# Side-chain edits in a minibinder against a Magnetococcus anti-sigma-factor antagonist

Target, the anti-sigma-factor antagonist from Magnetococcus: MFELHVEGSSARLQLTGDLTIQQAAELKESCVQAVQSGDSLVLNLSGVTRIDLAGLQILCAMHRALVDEGKSLTLQGEIPKPFKETVHIAGFQGCLSADQTRLWK

Starting binder: SYYKIFAKYPKLGEVLNEAFAEVKGEATIESVLKALKELVENDPELKKMIKEAGLKSVDELVEIHKKHLEEMERENPEAIKIIVELFQLFN

In silico complex, binder last:
Amino acid sequence: MFELHVEGSSARLQLTGDLTIQQAAELKESCVQAVQSGDSLVLNLSGVTRIDLAGLQILCAMHRALVDEGKSLTLQGEIPKPFKETVHIAGFQGCLSADQTRLWK
Amino acid sequence: SYYKIFAKYPKLGEVLNEAFAEVKGEATIESVLKALKELVENDPELKKMIKEAGLKSVDELVEIHKKHLEEMERENPEAIKIIVELFQLFN
Repeated sequence: MFELHVEGSSARLQLTGDLTIQQAAELKESCVQAVQSGDSLVLNLSGVTRIDLAGLQILCAMHRALVDEGKSLTLQGEIPKPFKETVHIAGFQGCLSADQTRLWK
Repeated sequence: SYYKIFAKYPKLGEVLNEAFAEVKGEATIESVLKALKELVENDPELKKMIKEAGLKSVDELVEIHKKHLEEMERENPEAIKIIVELFQLFN
């Protein structure tokens, strides 16, 4: 379940459940709406139970889109262990590194 | 086994994201890998990392990423299109 809440120039995106290739279309739509909804985005991953390479790539694309528009991304809540493990195993720490705002390490 | 390489050398994994952003024309595995190879061939630092990681060539790195993309497409035929479109959101 992906919920976007907009208040003024701020957006909050709550992601819950699986962020895998099976949710790619729904996740993409939520990310597009989030990027377009304000100058800052608060992303909450605490409800994420599983993520695969596709899910990581979609979130990296959203982060890149925000940066390219001069908008901010802030993480809220605890980042789940399975999420951190998938980032490490897949070797996509660079998308989440200090050079690209390391938000979930 | 290849995951350990990207854990130590994250830029070798991350460069796939740049490839998605650089795709020209139709979003396919072939067009993504073409963009990936061009990016790597034109980046001396990445070529140095390939050697340091114990890979034989740029093509070996490309083959690793090809396998990942094939797995994604097998599970969702729309996957490559979805990801490329999102990486090109501003275009």

All structures and binding outcomes here are computed predictions, and none comes from an experiment.

## 1. F87W

The starting binder is the initial parent, the design against which a candidate is compared. Its Phe87, in helix 6, rests against target Cys60, Ala61 and Arg64. The predicted effect of F87W is negative, and the edit is dropped. The candidate cannot be placed reliably on the target, so its contacts are unknown. The larger ring may fit poorly among this parent's side chains.

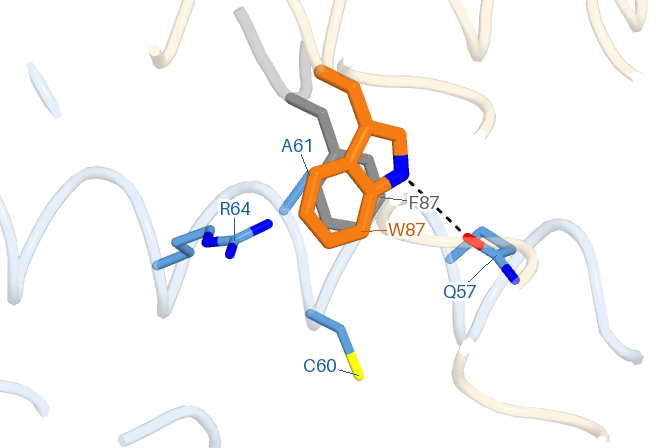
F87W near target Gln57, Cys60, Ala61 and Arg64, with the old side chain gray, the new one orange and target residues blue. Only one of the repeated predictions is pictured each time, with dashes for its possible hydrogen bonds; a bond that most other predictions lack is treated as absent in the text.

## 2. E18Q

Binder Glu18, in helix 2, forms a salt bridge with target Arg64. E18Q performs much like the parent in silico and is not kept. Gln18 hydrogen-bonds to the same arginine, suggesting that a neutral polar partner can stand in for the charge.

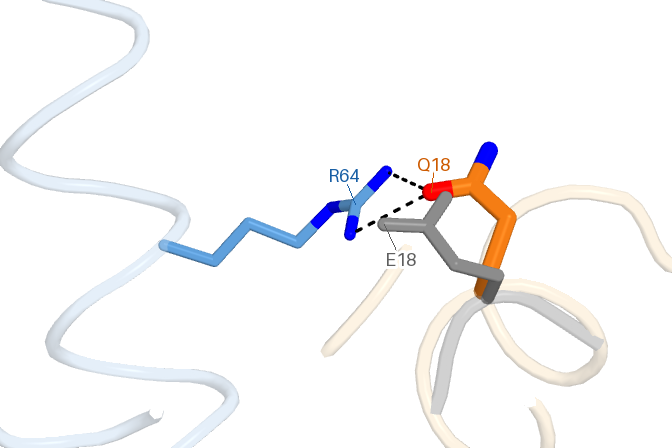
E18Q beside target Arg64.

## 3. F6L

In helix 1, binder Phe6 lies against target Ala90 and Gly91. F6L has no clear predicted effect, and the parent stays. Leu6 only grazes target Ile89 and Gly91, so the ring's packing seems to contribute little.

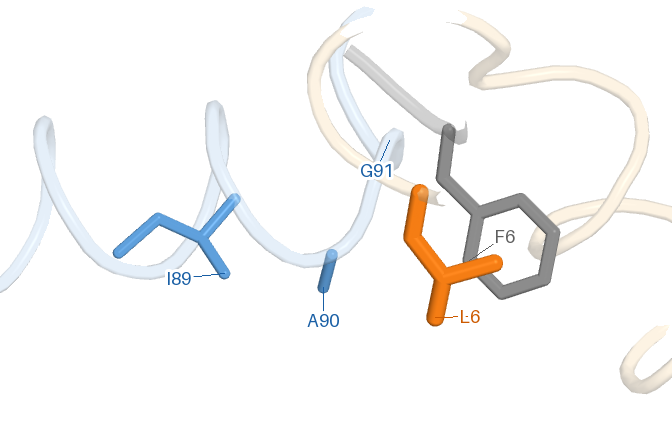
F6L near target Ile89, Ala90 and Gly91.

## 4. H68I/L86M/F87W

Binder His68, in helix 5, contacts target Leu53. In helix 6, Leu86 meets target Lys28, Ile58 and Ala61, while Phe87 covers target Cys60, Ala61 and Arg64. This candidate outperforms the parent by a wide margin in silico and replaces it.

Met86 keeps the leucine's partners and also reaches target Cys31 and Met62. Trp87 keeps the phenylalanine's partners and hydrogen-bonds to target Gln57, as binder Asn17 now does too. Ile68 only brushes target Leu53. Flexible, unbranched methionine may fill the hydrophobic space between the target's helices more fully and make room for the indole. Since F87W alone is unfavorable, its companions evidently matter, but no edit can be credited individually.

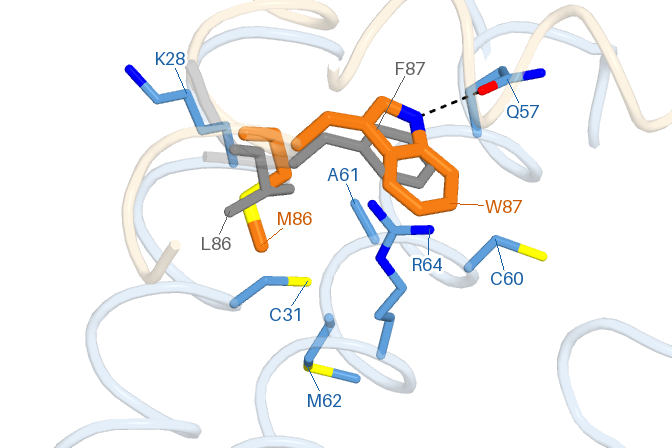
L86M/F87W among target Lys28, Cys31, Gln57, Cys60, Ala61, Met62 and Arg64.

## 5. N76Y/W87T/F90K

Binder Asn76, in a loop, touches target Ile21 and hydrogen-bonds to its backbone. Trp87 spans target Gln57, Cys60, Ala61 and Arg64, and Phe90, in the terminal loop, lies over target Val32, Val35, Gln36 and Ala65. The predicted effect is strongly negative, and the edits are discarded.

Tyr76 still touches target Ile21 but loses the hydrogen bond. Thr87 hardly reaches target Ala61 and Arg64, and Lys90 finds no stable partner. Losing the indole's broad surface and the loop's hydrogen bond could explain the decline, though the contributions are not separated.

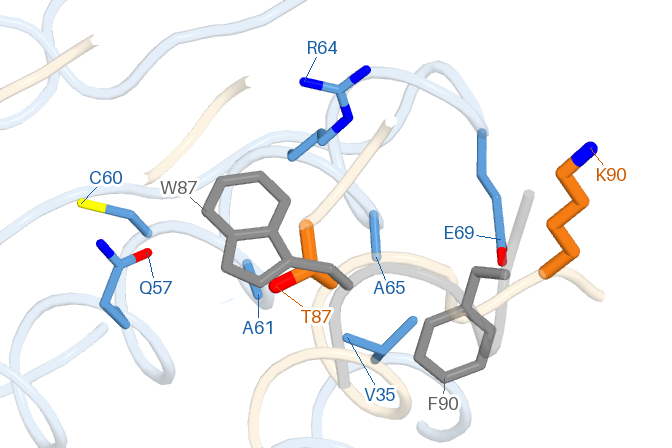
W87T/F90K with target Val35, Gln57, Cys60, Ala61, Arg64, Ala65 and Glu69.

## 6. F20Y

Binder Phe20, in helix 2, sits against target Gln57. With F20Y, the candidate outperforms the parent in silico and becomes the new parent.

Tyr20 keeps the packing and adds a hydrogen bond to target Gln57. Binder Asn17 gives up its bond to that residue, and Trp87 switches to the glutamine's backbone. Binder Met72 gains contact with target Ala54, while Ile83 shifts from target Gln57 to Ile58. The added hydroxyl probably helps by satisfying the glutamine's polar amide without sacrificing ring contact.

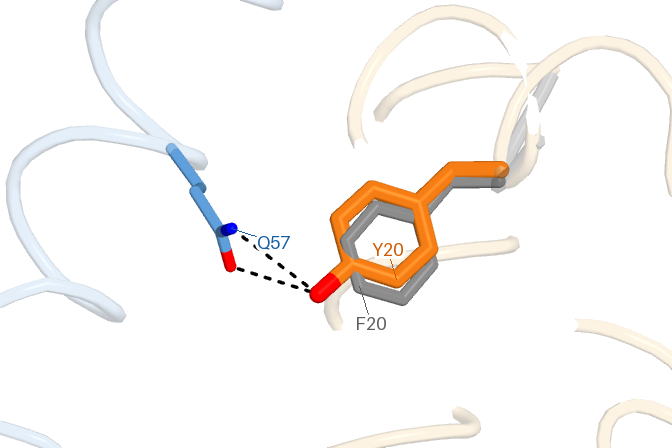
F20Y beside target Gln57.

## 7. L16V

Binder Leu16, in helix 2, makes only marginal contact with target Gln57. L16V leaves the prediction essentially unchanged and is not adopted. Val16 is just as peripheral, which probably explains why the shorter side chain is tolerated.

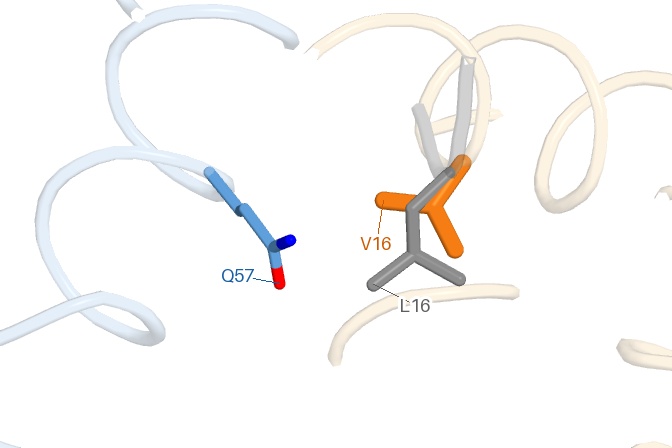
L16V near target Gln57.

## 8. A7P/L16K/F90K

Binder Ala7 touches target His88, Leu16 grazes target Gln57, and Phe90 covers target Val32, Val35 and Ala65. In silico the candidate is level with the parent, which is retained.

Pro7 contacts target His88 and Ile89. Lys16 skims target Leu53, Gln57, Ala90 and Phe92, while Lys90 leaves the hydrophobic patch and only brushes target Glu69. The ring at binder position 90 thus appears dispensable, unless the other edits offset its loss. F90K alone may therefore not account for the decline in candidate 5.

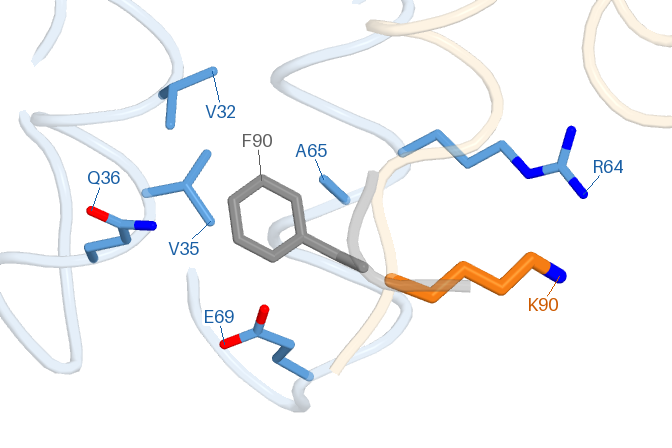
F90K with target Val32, Val35, Gln36, Arg64, Ala65 and Glu69.

## 9. E78K

Binder Glu78, in helix 6, has no persistent contact with the target. The predicted effect of E78K is neutral, and it is set aside. Lys78 also lacks a partner, so the charge reversal is probably too remote to matter.

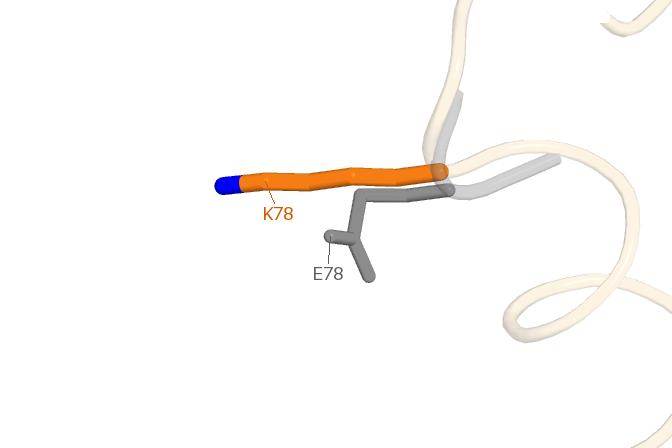
E78K, with no target residue near enough to draw.

## 10. P10H/A21L/M86I

In helix 2, binder Pro10 contacts target Gly91, and Ala21 lightly touches target Arg64. Met86 nestles among target Lys28, Cys31, Val32, Ile58, Ala61 and Met62. The candidate underperforms badly in silico and is rejected.

His10 adds contact with target Gln93, and Leu21 remains marginal. Ile86 retains only target Lys28 and Ile58, and nearby binder Ile82 loses target Ala25 and Lys28. The shorter, β-branched isoleucine plausibly underfills the methionine's pocket, although the helix 2 edits may share responsibility.

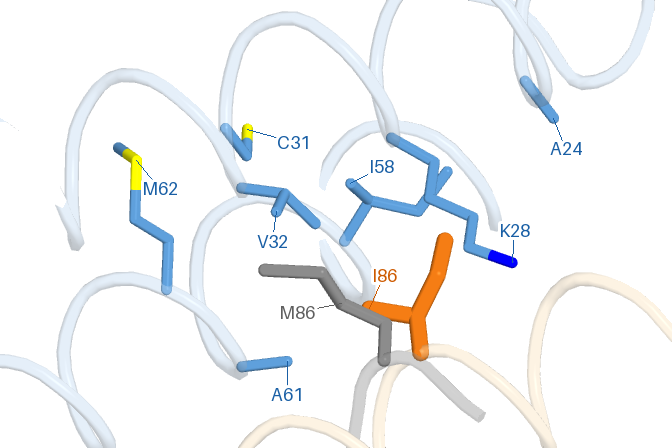
M86I among target Ala24, Lys28, Cys31, Val32, Ile58, Ala61 and Met62.

## 11. F6M/M86H/F90Y

Binder Phe6 now only skims target Ile89, Ala90 and Gly91. Met86 fills the pocket that includes target Val32 and Met62, and Phe90 lies on target Val32, Val35 and Ala65. A large negative effect is predicted, so the parent stands.

Met6 stays peripheral, and Tyr90 keeps the phenylalanine's partners. His86 touches target Lys28, Cys31, Ile58 and Ala61 but misses Val32 and Met62. A rigid, polar ring in a mostly hydrophobic pocket is the likeliest cause, though it is not tested alone.

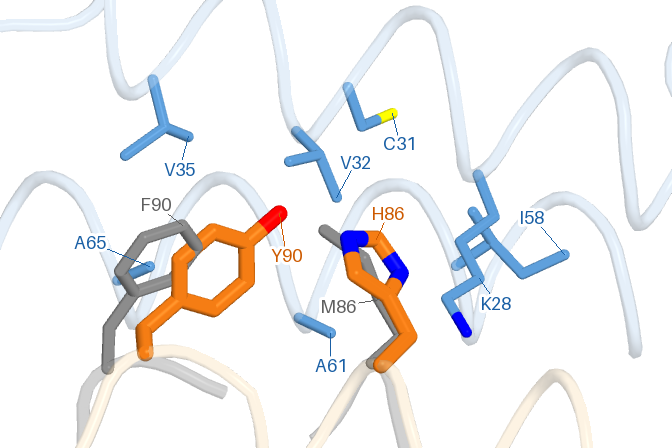
M86H/F90Y with target Lys28, Cys31, Val32, Val35, Ile58, Ala61 and Ala65.

## 12. E75N/I83T/N91R

Binder Glu75, in helix 5, leans on target Ile21, makes a backbone hydrogen bond to Gln22 and sits near the like-charged Asp52. Binder Ile83, in helix 6, contacts target Ala54 and Ile58, and Asn91 grazes target Asp68. The candidate falls far short of the parent in silico and is not carried forward.

Asn75 keeps the backbone bond but loses target Ile21. Thr83 trades its hydrophobic partners for target Gln57, Arg91 has no lasting contact, and binder Met86 loses target Val32. Reduced nonpolar packing at positions 75 and 83 is a reasonable explanation.

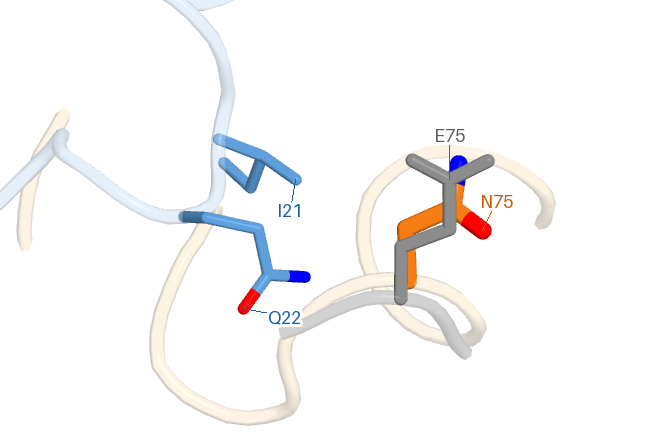
E75N beside target Ile21 and Gln22.

## 13. I29V

Binder Ile29, in helix 3, does not engage the target. I29V makes no appreciable predicted difference and is not retained. Val29 is also off the interface, and the fold seems to tolerate the missing carbon.

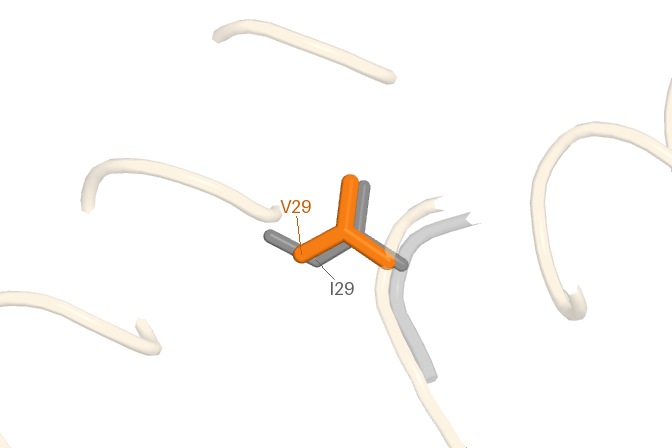
I29V, with no target residue in drawing range.

## 14. A7D

Binder Ala7, in helix 1, rests against target His88. With A7D the candidate matches the parent in silico, and alanine stays. Asp7 keeps the contact and adds a hydrogen bond to the histidine. The cost of stripping water from the carboxylate may cancel the benefit of that bond.

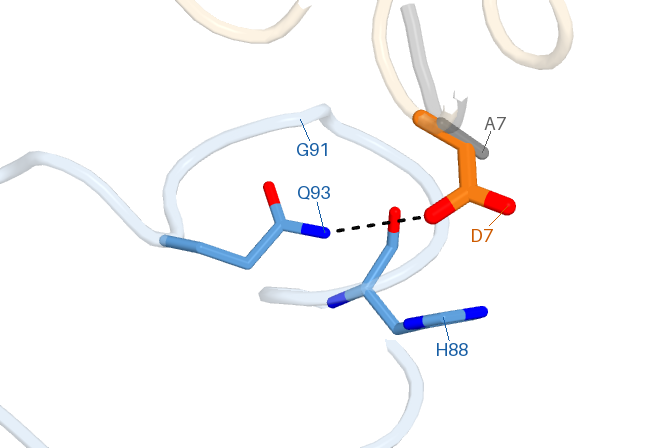
A7D near target His88, Gly91 and Gln93.

## 15. A7T

A7T alters the same binder alanine next to target His88. Its predicted effect is negligible, leaving the parent in place. Thr7 simply preserves the contact. Together with the proline and aspartate variants, this suggests a permissive position.

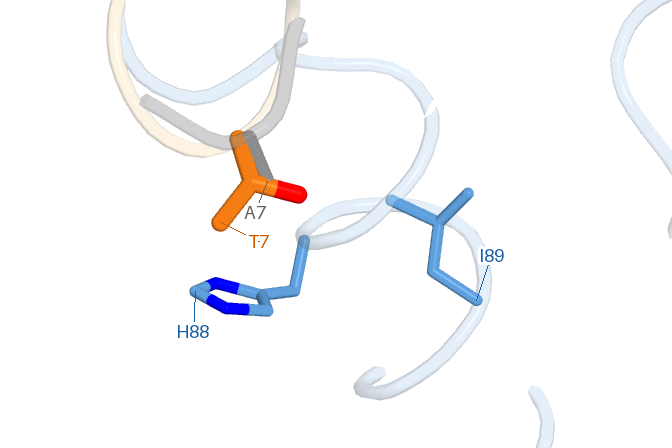
A7T near target His88 and Ile89.

## 16. E75M

Binder Glu75 contacts target Ile21 and Gln22, with its charge close to target Asp52. E75M neither outperforms nor underperforms in silico and is not taken up. Met75 keeps the Ile21 packing and the backbone bond to Gln22 while removing the charge. Any repulsion from the aspartate therefore seems minor.

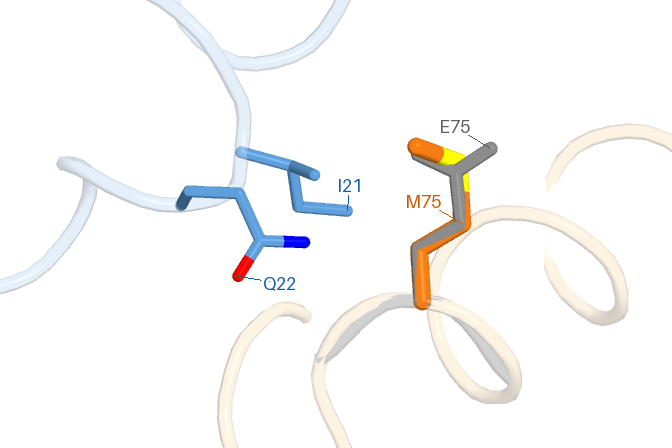
E75M beside target Ile21 and Gln22.

## 17. I68M/E75W/I83Q

Binder Ile68 brushes target Leu53, Glu75 engages target Ile21 and Gln22, and Ile83 sits against target Ala54 and Ile58. The predicted effect is negative, and the parent is kept.

Met68 remains marginal, and Trp75 preserves the packing and backbone bond. Gln83 hydrogen-bonds to target Gln57 and the backbone of Ala54 but loses Ile58. Binder Met72 also loses target Ile21, and Met86 loses target Val32. As with Thr83, polar character may be a poor substitute for hydrophobic packing, although neither edit is isolated.

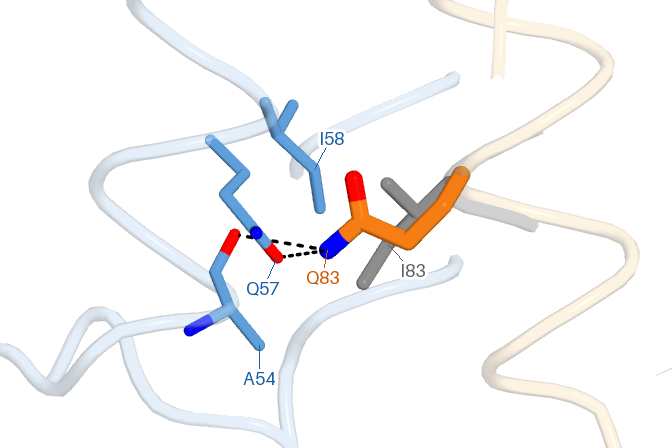
I83Q with target Ala54, Gln57 and Ile58.

## 18. N17L

Binder Asn17, in helix 2, lies against target Phe92. N17L is on a par with the parent in silico and is not adopted. Leu17 keeps that contact and also reaches target Gln57 and Trp104. The contacts do not explain why this brings no gain.

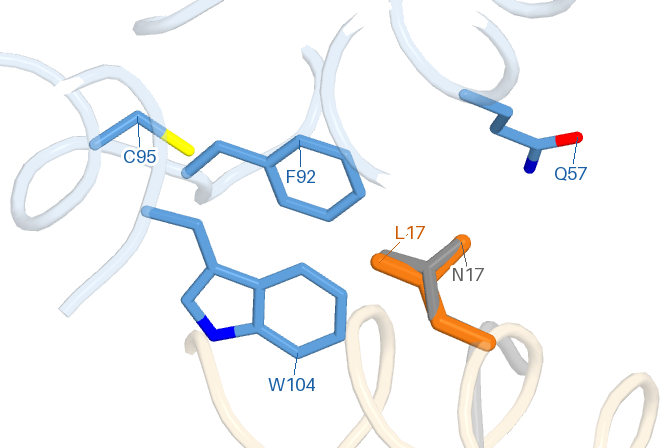
N17L among target Gln57, Phe92, Cys95 and Trp104.

## 19. L39I

Binder Leu39, in helix 3, makes no sustained target contact. The prediction hardly moves with L39I, and leucine is retained. Ile39 likewise stays clear of the target, consistent with a conservative swap outside the interface.

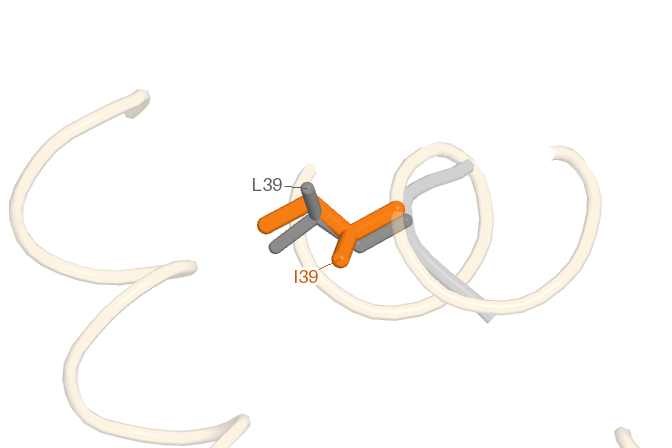
L39I, with no target residue close enough to show.

## The resulting design

The best design is candidate 6, which carries F20Y/H68I/L86M/F87W. It far outperforms the starting binder in silico, and its interface is predicted with confidence.

Final binder: SYYKIFAKYPKLGEVLNEAYAEVKGEATIESVLKALKELVENDPELKKMIKEAGLKSVDELVEIHKKILEEMERENPEAIKIIVEMWQLFN

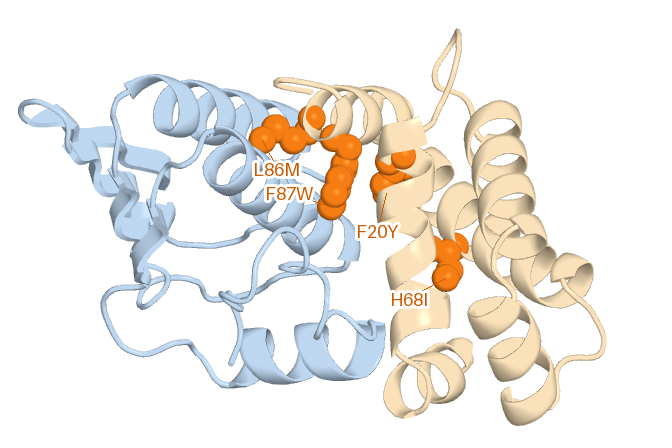
The whole final complex, with the target pale blue, the binder pale orange and side chains that differ from the start as orange spheres.

## What the predictions favor

Binder helix 6 appears to carry the interface. The predictions favor a long, flexible, nonpolar residue at position 86, with methionine reaching target Cys31, Val32, Ile58 and Met62. At position 83 they favor a hydrophobic residue against target Ala54 and Ile58. Position 87 suits a large aromatic over target Cys60, Ala61 and Arg64, though tryptophan is favored only in the company of Met86 and Ile68.

From helix 2, the preferred residue at position 20 is tyrosine, which both contacts and hydrogen-bonds to target Gln57. Binder positions 75 and 76 hold the edge at target Ile21 and Gln22, where a side chain long enough to pack at 75 and a hydrogen-bonding one at 76 seem worth keeping. Binder positions 6, 7, 16, 17 and 18 tolerate the substitutions tested singly, and extra contacts there bring no clear predicted gain.

The changes to avoid, each inferred from combined edits, are a β-branched or polar residue at binder position 86, a polar one at 83 and a small one at 87.